# Minibinder variants against RsmG from Helicobacter

The target is ribosomal RNA small subunit methyltransferase G (RsmG) from Helicobacter.

Target sequence: MTTKLQRYSQLLLQWNQVHNLTGAKTPEEVRENITDCLYPLEFIDDFKTALDIGSGCGFPAIPLAIAKPQSVFYLTEPRLKRASFLKMLCIELKLSNVHIFHSTLQNAKIPQQVDLITSRAVTSTPLLIAMSAKHLESKGAFLFYKGSQLKLEGEEIAPNELFASNTQRIYFYRRIQC

Starting binder, the first template: DDEDEEEEDAPIKKFAKNKTDAKELLSSLKDGLKRLKSMLSDPEIRGKAKKMIKMVKRFIRRLKKLMKKM

The structures and the outcomes here are all computed: each effect is read from an interface score given by a structure prediction model, and no experiment has confirmed any of them.

1. Owing to aspartate 31 to serine, isoleucine 45 to arginine and phenylalanine 59 to tyrosine, the complex is predicted to weaken, so the template stays unchanged. On binder helix 2, Asp31 forms a salt bridge with target Lys134; Ser31 still touches that lysine but has no charge to pair with it. On helix 3, Ile45 lies against target Ser138, Ile176 and Gln177, and Arg45 keeps all three while adding a hydrogen bond to the backbone of Ser138. Tyr59 keeps Pro126 and Leu127 but loses Ala130. The lost salt bridge is a likely contributor, though the three replacements are not separated.

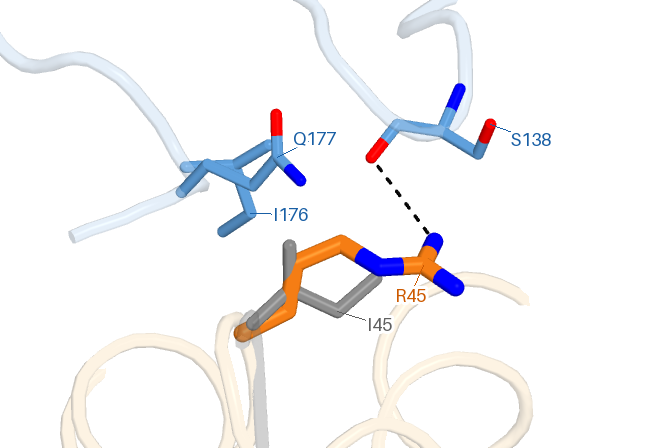
Isoleucine 45 to arginine, with the old side chain in gray, the new one in orange and target residues Ser138, Ile176 and Gln177 in blue. In every panel, a dashed line is a polar contact in that particular model; the discussion ignores those that don't recur across predictions.

2. The variant with lysine 14 to glutamine is predicted to bind about as tightly as the template, which is kept. Residue 14 is on helix 1 of the binder. Lys14 makes a hydrogen bond to the backbone of target Val122, and Gln14 makes the same one. The positive charge therefore seems to matter little here; a polar side chain that reaches the backbone is probably enough.

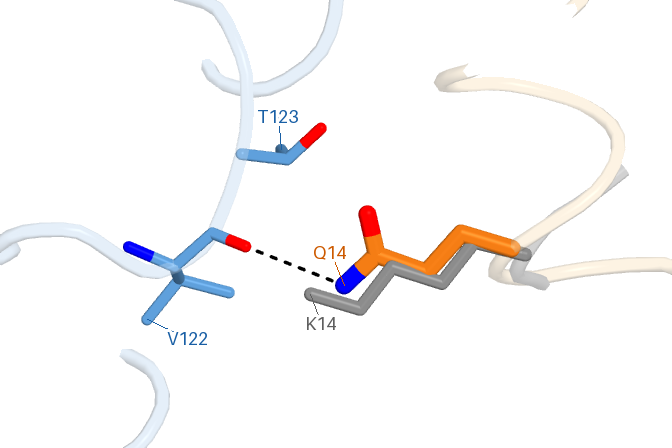
Lysine 14 to glutamine, beside target residues Val122 and Thr123.

3. Binding to the target under glutamate 7 to isoleucine, serine 28 to asparagine and isoleucine 45 to tryptophan is predicted to be severely impaired, and the template stands. In the template, Glu7 has no steady partner on the target, Ser28 only grazes Gln106, Met131 and Lys134, and Ile45 rests on Ser138, Ile176 and Gln177. The model no longer places the variant reliably, so its new contacts cannot be read. Tryptophan is much larger than isoleucine and may not fit at position 45, but the grouping leaves the cause open.

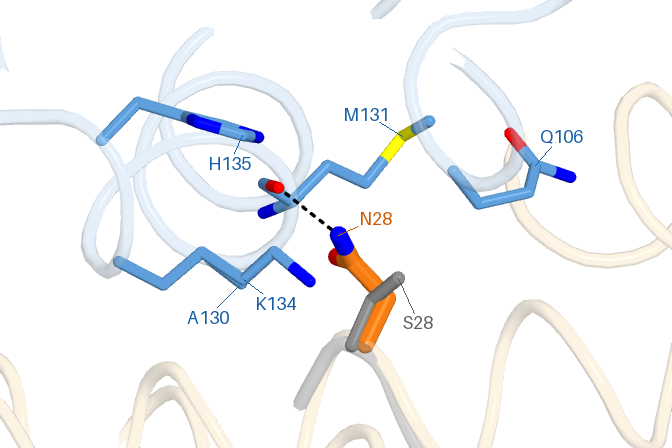
Serine 28 to asparagine, near target residues Gln106, Ala130, Met131, Lys134 and His135.

4. Owing to arginine 35 to asparagine, lysine 37 to glutamate and isoleucine 45 to lysine, the complex is predicted to weaken greatly, and the template does not change. Arg35, on helix 2, hydrogen-bonds to target Gln113 and to the backbone of Leu136, and also lies along Lys134. Lys37 has no lasting contact with the target, and Ile45 has the three neighbors already described. The variant has no dependable predicted pose. Lysine would put a charge where isoleucine makes partly greasy contact, a possible cost, but nothing here isolates it from the other two replacements.

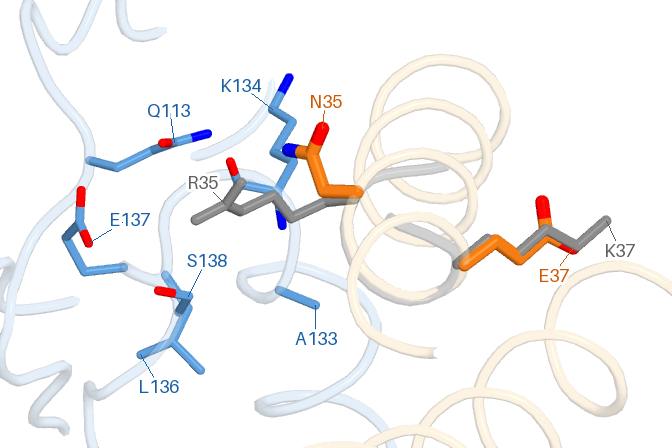
Arginine 35 to asparagine and lysine 37 to glutamate, laid onto the earlier design's pose, with target residues Gln113, Ala133, Lys134, Leu136, Glu137 and Ser138.

5. The variant with lysine 48 to isoleucine is predicted to bind more loosely than the template, which is retained. Lys48, on helix 3, hydrogen-bonds to the backbone of target Arg175 and packs against Ile176. Ile48 still packs against Ile176 and also meets Arg174, but it cannot make the hydrogen bond. Nearby, binder Glu44 exchanges its hydrogen bond to Gln177 for a salt bridge with Lys139. As this is a single replacement, the loss of the polar link to Arg175 is the likeliest reason, and extra greasy contact does not appear to make up for it.

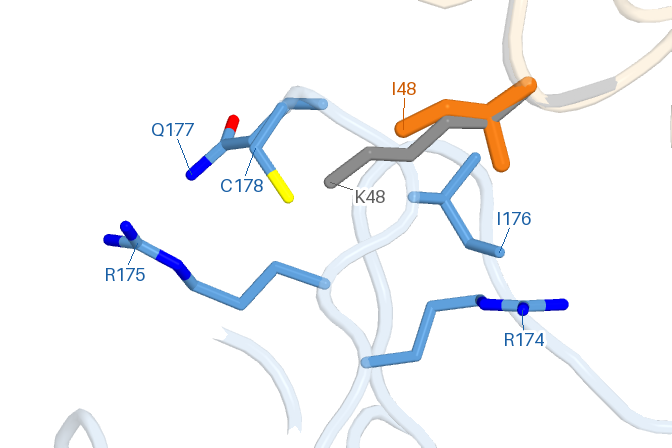
Lysine 48 to isoleucine, against target residues Arg174, Arg175, Ile176, Gln177 and Cys178.

6. Binding to the target under isoleucine 45 to alanine is predicted to be improved, and this variant becomes the template. Ile45 touches Ser138, Ile176 and Gln177 on the target; Ala45 keeps only Ile176. Around it, binder Asp42 gains a hydrogen bond to Gln177, Glu44 now packs against Gln177 in place of its hydrogen bond there, and Arg35 reaches Ala133. The gain comes with fewer direct contacts from residue 45 itself. A small side chain probably leaves its neighbors more room to settle on the target.

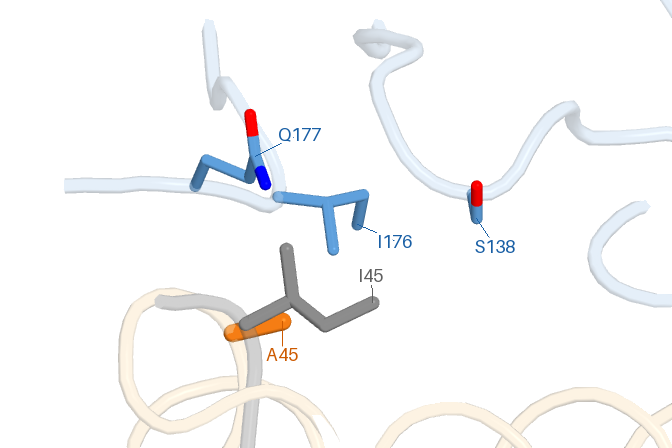
Isoleucine 45 to alanine, facing target residues Ser138, Ile176 and Gln177.

7. Owing to glutamate 24 to glutamine, the complex is predicted to stay essentially as it was, and the template is kept. Glu24, on helix 2, hydrogen-bonds to target Asn107, and Gln24 does too. A hydrogen bond between binder Ser28 and Lys134 disappears, with no clear effect on the outcome. Since asparagine is uncharged, the negative charge of Glu24 is probably not essential; a polar side chain of the same length serves as well.

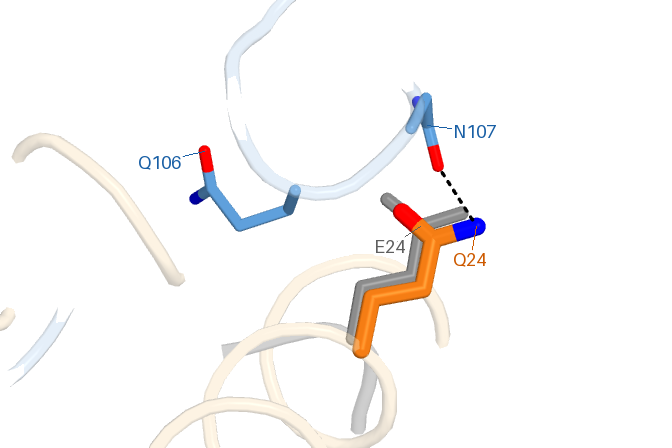
Glutamate 24 to glutamine, next to target residues Gln106 and Asn107.

8. The variant with glycine 32 to tyrosine, arginine 35 to leucine and phenylalanine 59 to tryptophan is predicted to bind far more loosely than the template, which remains in place. Gly32 sits close to target Ala133 and Lys134 with only light contact. Arg35 hydrogen-bonds to Gln113 and to the backbone of Leu136, and Phe59 packs against Pro126, Leu127 and Ala130. No trustworthy pose remains for the variant. Leucine cannot make the hydrogen bonds of Arg35, and two other side chains grow bulkier; any of these changes could contribute.

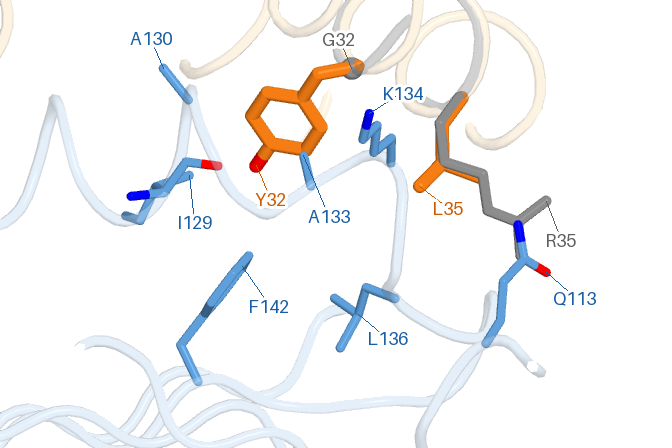
Arginine 35 to leucine and glycine 32 to tyrosine, laid onto the earlier design's pose, with target residues Gln113, Ile129, Ala130, Ala133, Lys134, Leu136 and Phe142.

9. Binding to the target under aspartate 31 to glutamate, glycine 32 to valine and phenylalanine 59 to alanine is predicted to be badly impaired, leaving the template unchanged. Asp31 pairs with target Lys134, Gly32 lies lightly beside Ala133 and Lys134, and Phe59 fills space against Pro126, Leu127 and Ala130. The variant's placement is too uncertain to show what replaces these contacts. Glutamate keeps the negative charge, whereas alanine gives up most of the greasy surface of Phe59, a plausible but unproven source of the loss.

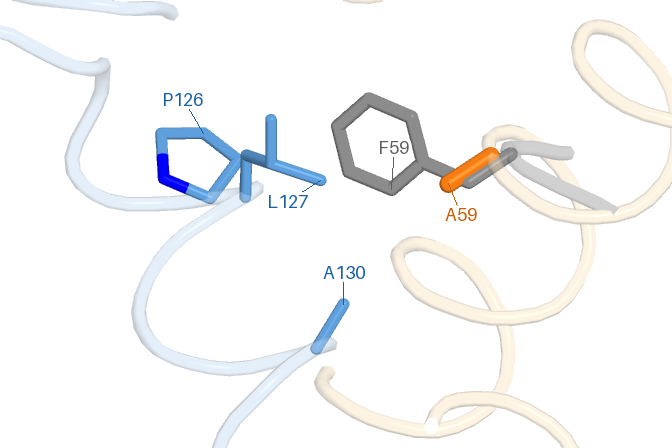
Phenylalanine 59 to alanine, laid onto the earlier design's pose, with target residues Pro126, Leu127 and Ala130.

10. Owing to proline 11 to alanine, methionine 55 to alanine and valine 56 to alanine, the complex is predicted to strengthen, and the variant is carried forward as the template. Residue 11, on helix 1, lightly touches target Thr123, Ser124 and Leu127 before and after. On helix 3, Met55 packs against Pro126, Ile129 and Ala130, while Ala55 only skims Pro126 and Glu156; Val56 packs against Ala130, and Ala56 merely brushes it. Binder Leu29 gains Met131, but Arg35 loses Gln113. The contacts do not explain the gain, and it cannot be assigned to any one replacement.

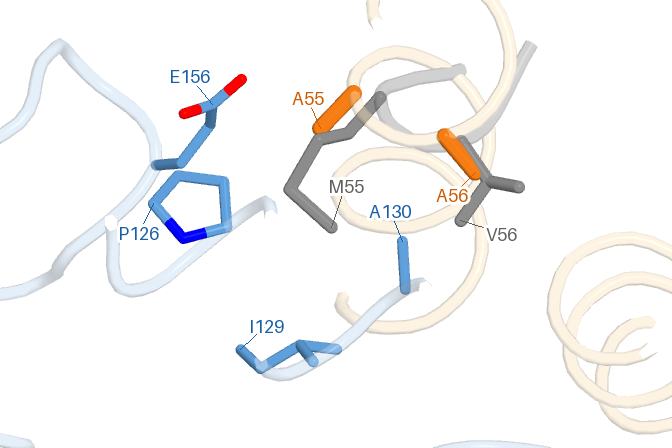
Methionine 55 to alanine and valine 56 to alanine, near target residues Pro126, Ile129, Ala130 and Glu156.

11. The variant with glutamate 24 to aspartate, lysine 51 to arginine and methionine 52 to phenylalanine is predicted to bind more loosely than the template, which stays. Asp24, shorter than glutamate, loses the hydrogen bond to target Asn107 and packs against Gln106 instead. Arg51 gains a salt bridge with Glu161 and a hydrogen bond to the backbone of Glu156. Phe52 keeps Ile129 and gains Pro126 but leaves Ile176. Binder Glu44 also loses its backbone pairing with Cys178. The new salt bridge evidently does not offset the combined losses, whose shares are unknown.

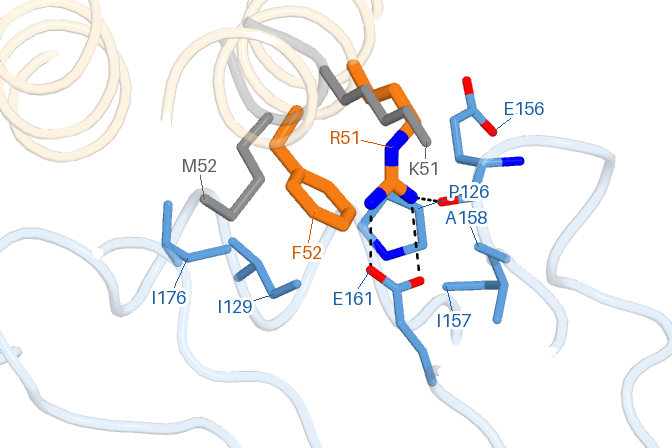
Methionine 52 to phenylalanine and lysine 51 to arginine, with target residues Pro126, Ile129, Glu156, Ile157, Ala158, Glu161 and Ile176.

12. Binding to the target under isoleucine 12 to tyrosine, arginine 35 to aspartate and glutamate 44 to phenylalanine is predicted to be drastically impaired, so the template is untouched. Ile12 lightly meets target Leu127. Arg35 hydrogen-bonds to the backbone of Leu136 and packs against Ala133, Lys134 and Ser138, while Glu44 packs against Gln177 and pairs through its backbone with Cys178. The variant yields no reliable pose. Aspartate reverses the charge of Arg35 and is much shorter, which may hurt, but the three effects cannot be told apart.

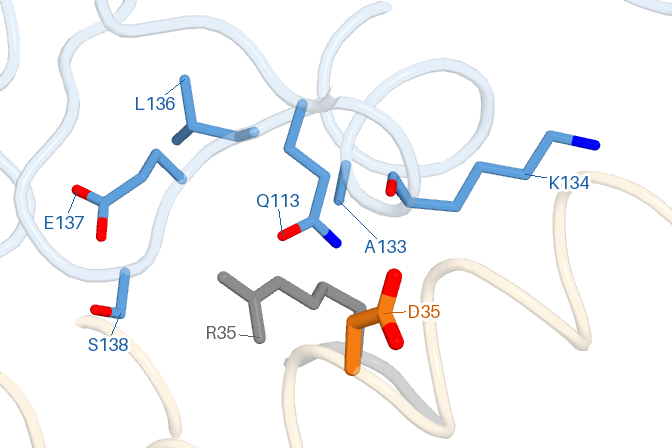
Arginine 35 to aspartate, laid onto the earlier design's pose, with target residues Gln113, Ala133, Lys134, Leu136, Glu137 and Ser138.

13. Owing to glutamate 6 to alanine, alanine 11 to asparagine and arginine 35 to asparagine, the complex is predicted to hold about as well as before, with no change of template. Residue 6 has no steady target contact in either form, and residue 11 keeps its light touch on Thr123, Ser124 and Leu127. Asn35 gives up the packing of Arg35 but hydrogen-bonds to the backbones of both Ala133 and Leu136. That retained polar link may be why the shorter side chain is tolerated.

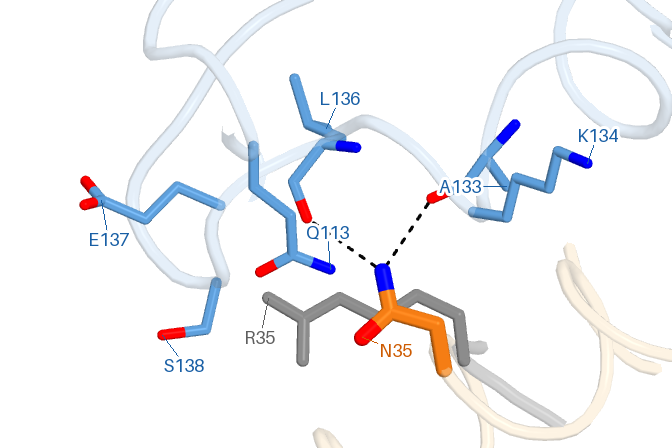
Arginine 35 to asparagine in the variant that also changes residues 6 and 11, with target residues Gln113, Ala133, Lys134, Leu136, Glu137 and Ser138.

14. The variant with glutamate 24 to tyrosine, leucine 36 to tyrosine and lysine 48 to valine is predicted to bind far more loosely than the template, which is kept. Tyr24 packs against target Gln106 and Asn107 without the hydrogen bond of Glu24. Tyr36 still packs against Ala133, as Leu36 does. Val48 touches Arg174 and Ile176 but loses the hydrogen bond to the backbone of Arg175. Binder Arg58 also drops its salt bridge with Glu156. Losing polar links probably matters, although the replacements are not separated.

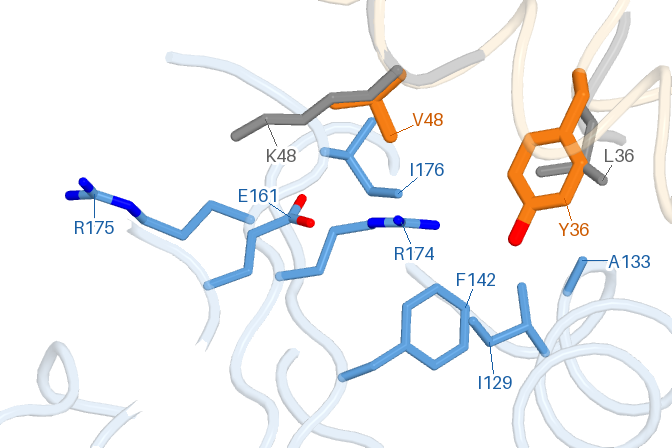
Lysine 48 to valine and leucine 36 to tyrosine, with target residues Ile129, Ala133, Phe142, Glu161, Arg174, Arg175 and Ile176.

15. Binding to the target under alanine 11 to asparagine, threonine 20 to glutamate and arginine 35 to phenylalanine is predicted to be greatly impaired, and the template stands. Asn11 gains a hydrogen bond to target Thr123, and residue 20 has no steady contact before or after. Phe35 packs against Ala133, Lys134 and Leu136 but cannot hydrogen-bond to the Leu136 backbone through its side chain. Elsewhere, Glu24 loses Asn107 and Glu44 loses its backbone pairing with Cys178. The greasy side chain at 35 is a reasonable suspect, not an isolated cause.

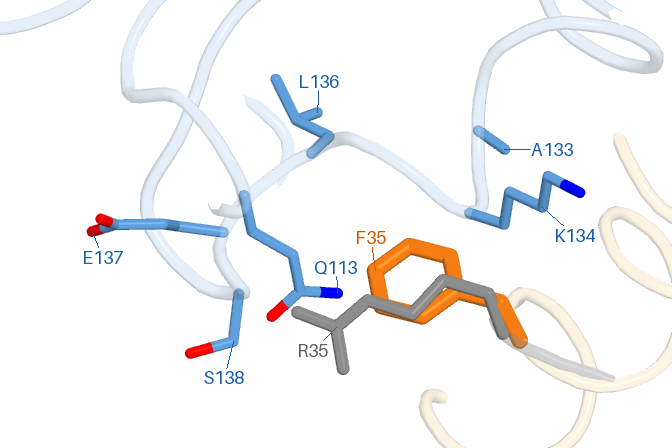
Arginine 35 to phenylalanine, with target residues Gln113, Ala133, Lys134, Leu136, Glu137 and Ser138.

16. Owing to arginine 35 to asparagine alone, the complex is predicted to stay about as strong as before, and the template is not replaced. Arg35 packs against target Ala133, Lys134 and Ser138 and hydrogen-bonds to the backbone of Leu136; Asn35 hydrogen-bonds to the backbones of Ala133 and Leu136. Binder Met39 shifts its packing from Ile176 to Ser138. Polar contact with the backbone seems able to stand in for the longer, charged side chain.

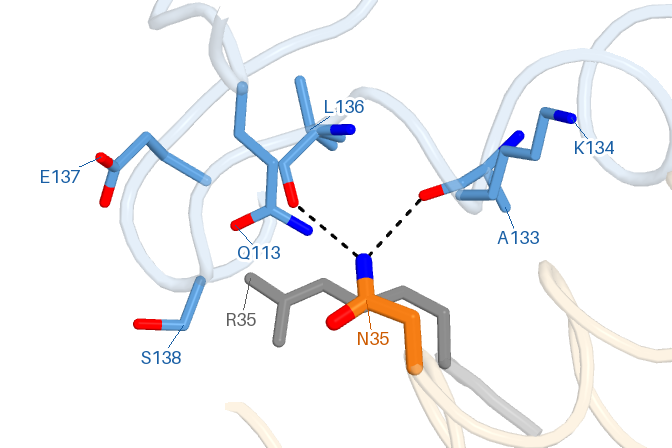
Arginine 35 to asparagine as a single replacement, with target residues Gln113, Ala133, Lys134, Leu136, Glu137 and Ser138.

The best-predicted design is the template set by variant 10. It differs from the starting binder by alanine at positions 11, 45, 55 and 56.

Final binder sequence: DDEDEEEEDAAIKKFAKNKTDAKELLSSLKDGLKRLKSMLSDPEARGKAKKMIKAAKRFIRRLKKLMKKM

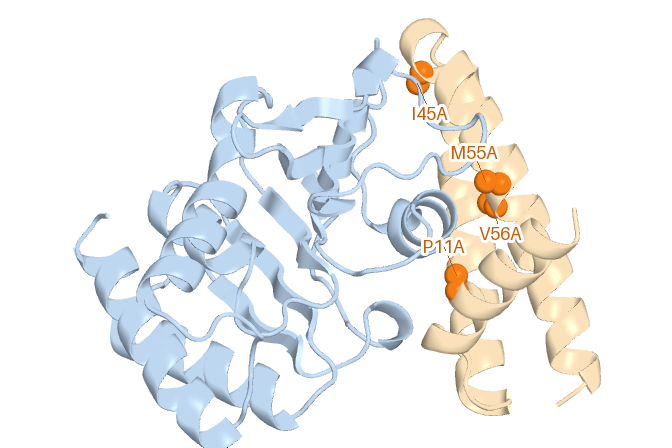
The whole final complex, with the target in pale blue, the binder in pale orange and the side chains that differ from the start as orange spheres.

What this target wants from a binder, as far as the predictions go, is a greasy core framed by polar links. The core is carried by Phe15, Leu25, Leu29, Leu36, Met52 and Phe59, which pack around target residues such as Leu127, Ala130, Met131 and Ile176. Keeping Phe59 is favored, since tyrosine, tryptophan and alanine there all appear in weaker variants, though never alone.

At the edges, the predictions favor side chains that can hydrogen-bond. Position 48 favors lysine: isoleucine alone weakens the predicted complex. Position 14 accepts lysine or glutamine, position 24 glutamate or glutamine, and position 35 arginine or asparagine. Leucine, phenylalanine and aspartate at 35 appear only in much weaker combinations, so they are best avoided, with some doubt. Asp31 is worth keeping opposite target Lys134, although its replacements were never tested singly.

Position 45 favors a small side chain: alanine alone improves on isoleucine, and larger or charged residues appear only in losing combinations. Alanines at 11, 55 and 56 are favored as a set, with their separate effects unknown. More contact is not always better here; a smaller side chain can accompany a stronger predicted complex.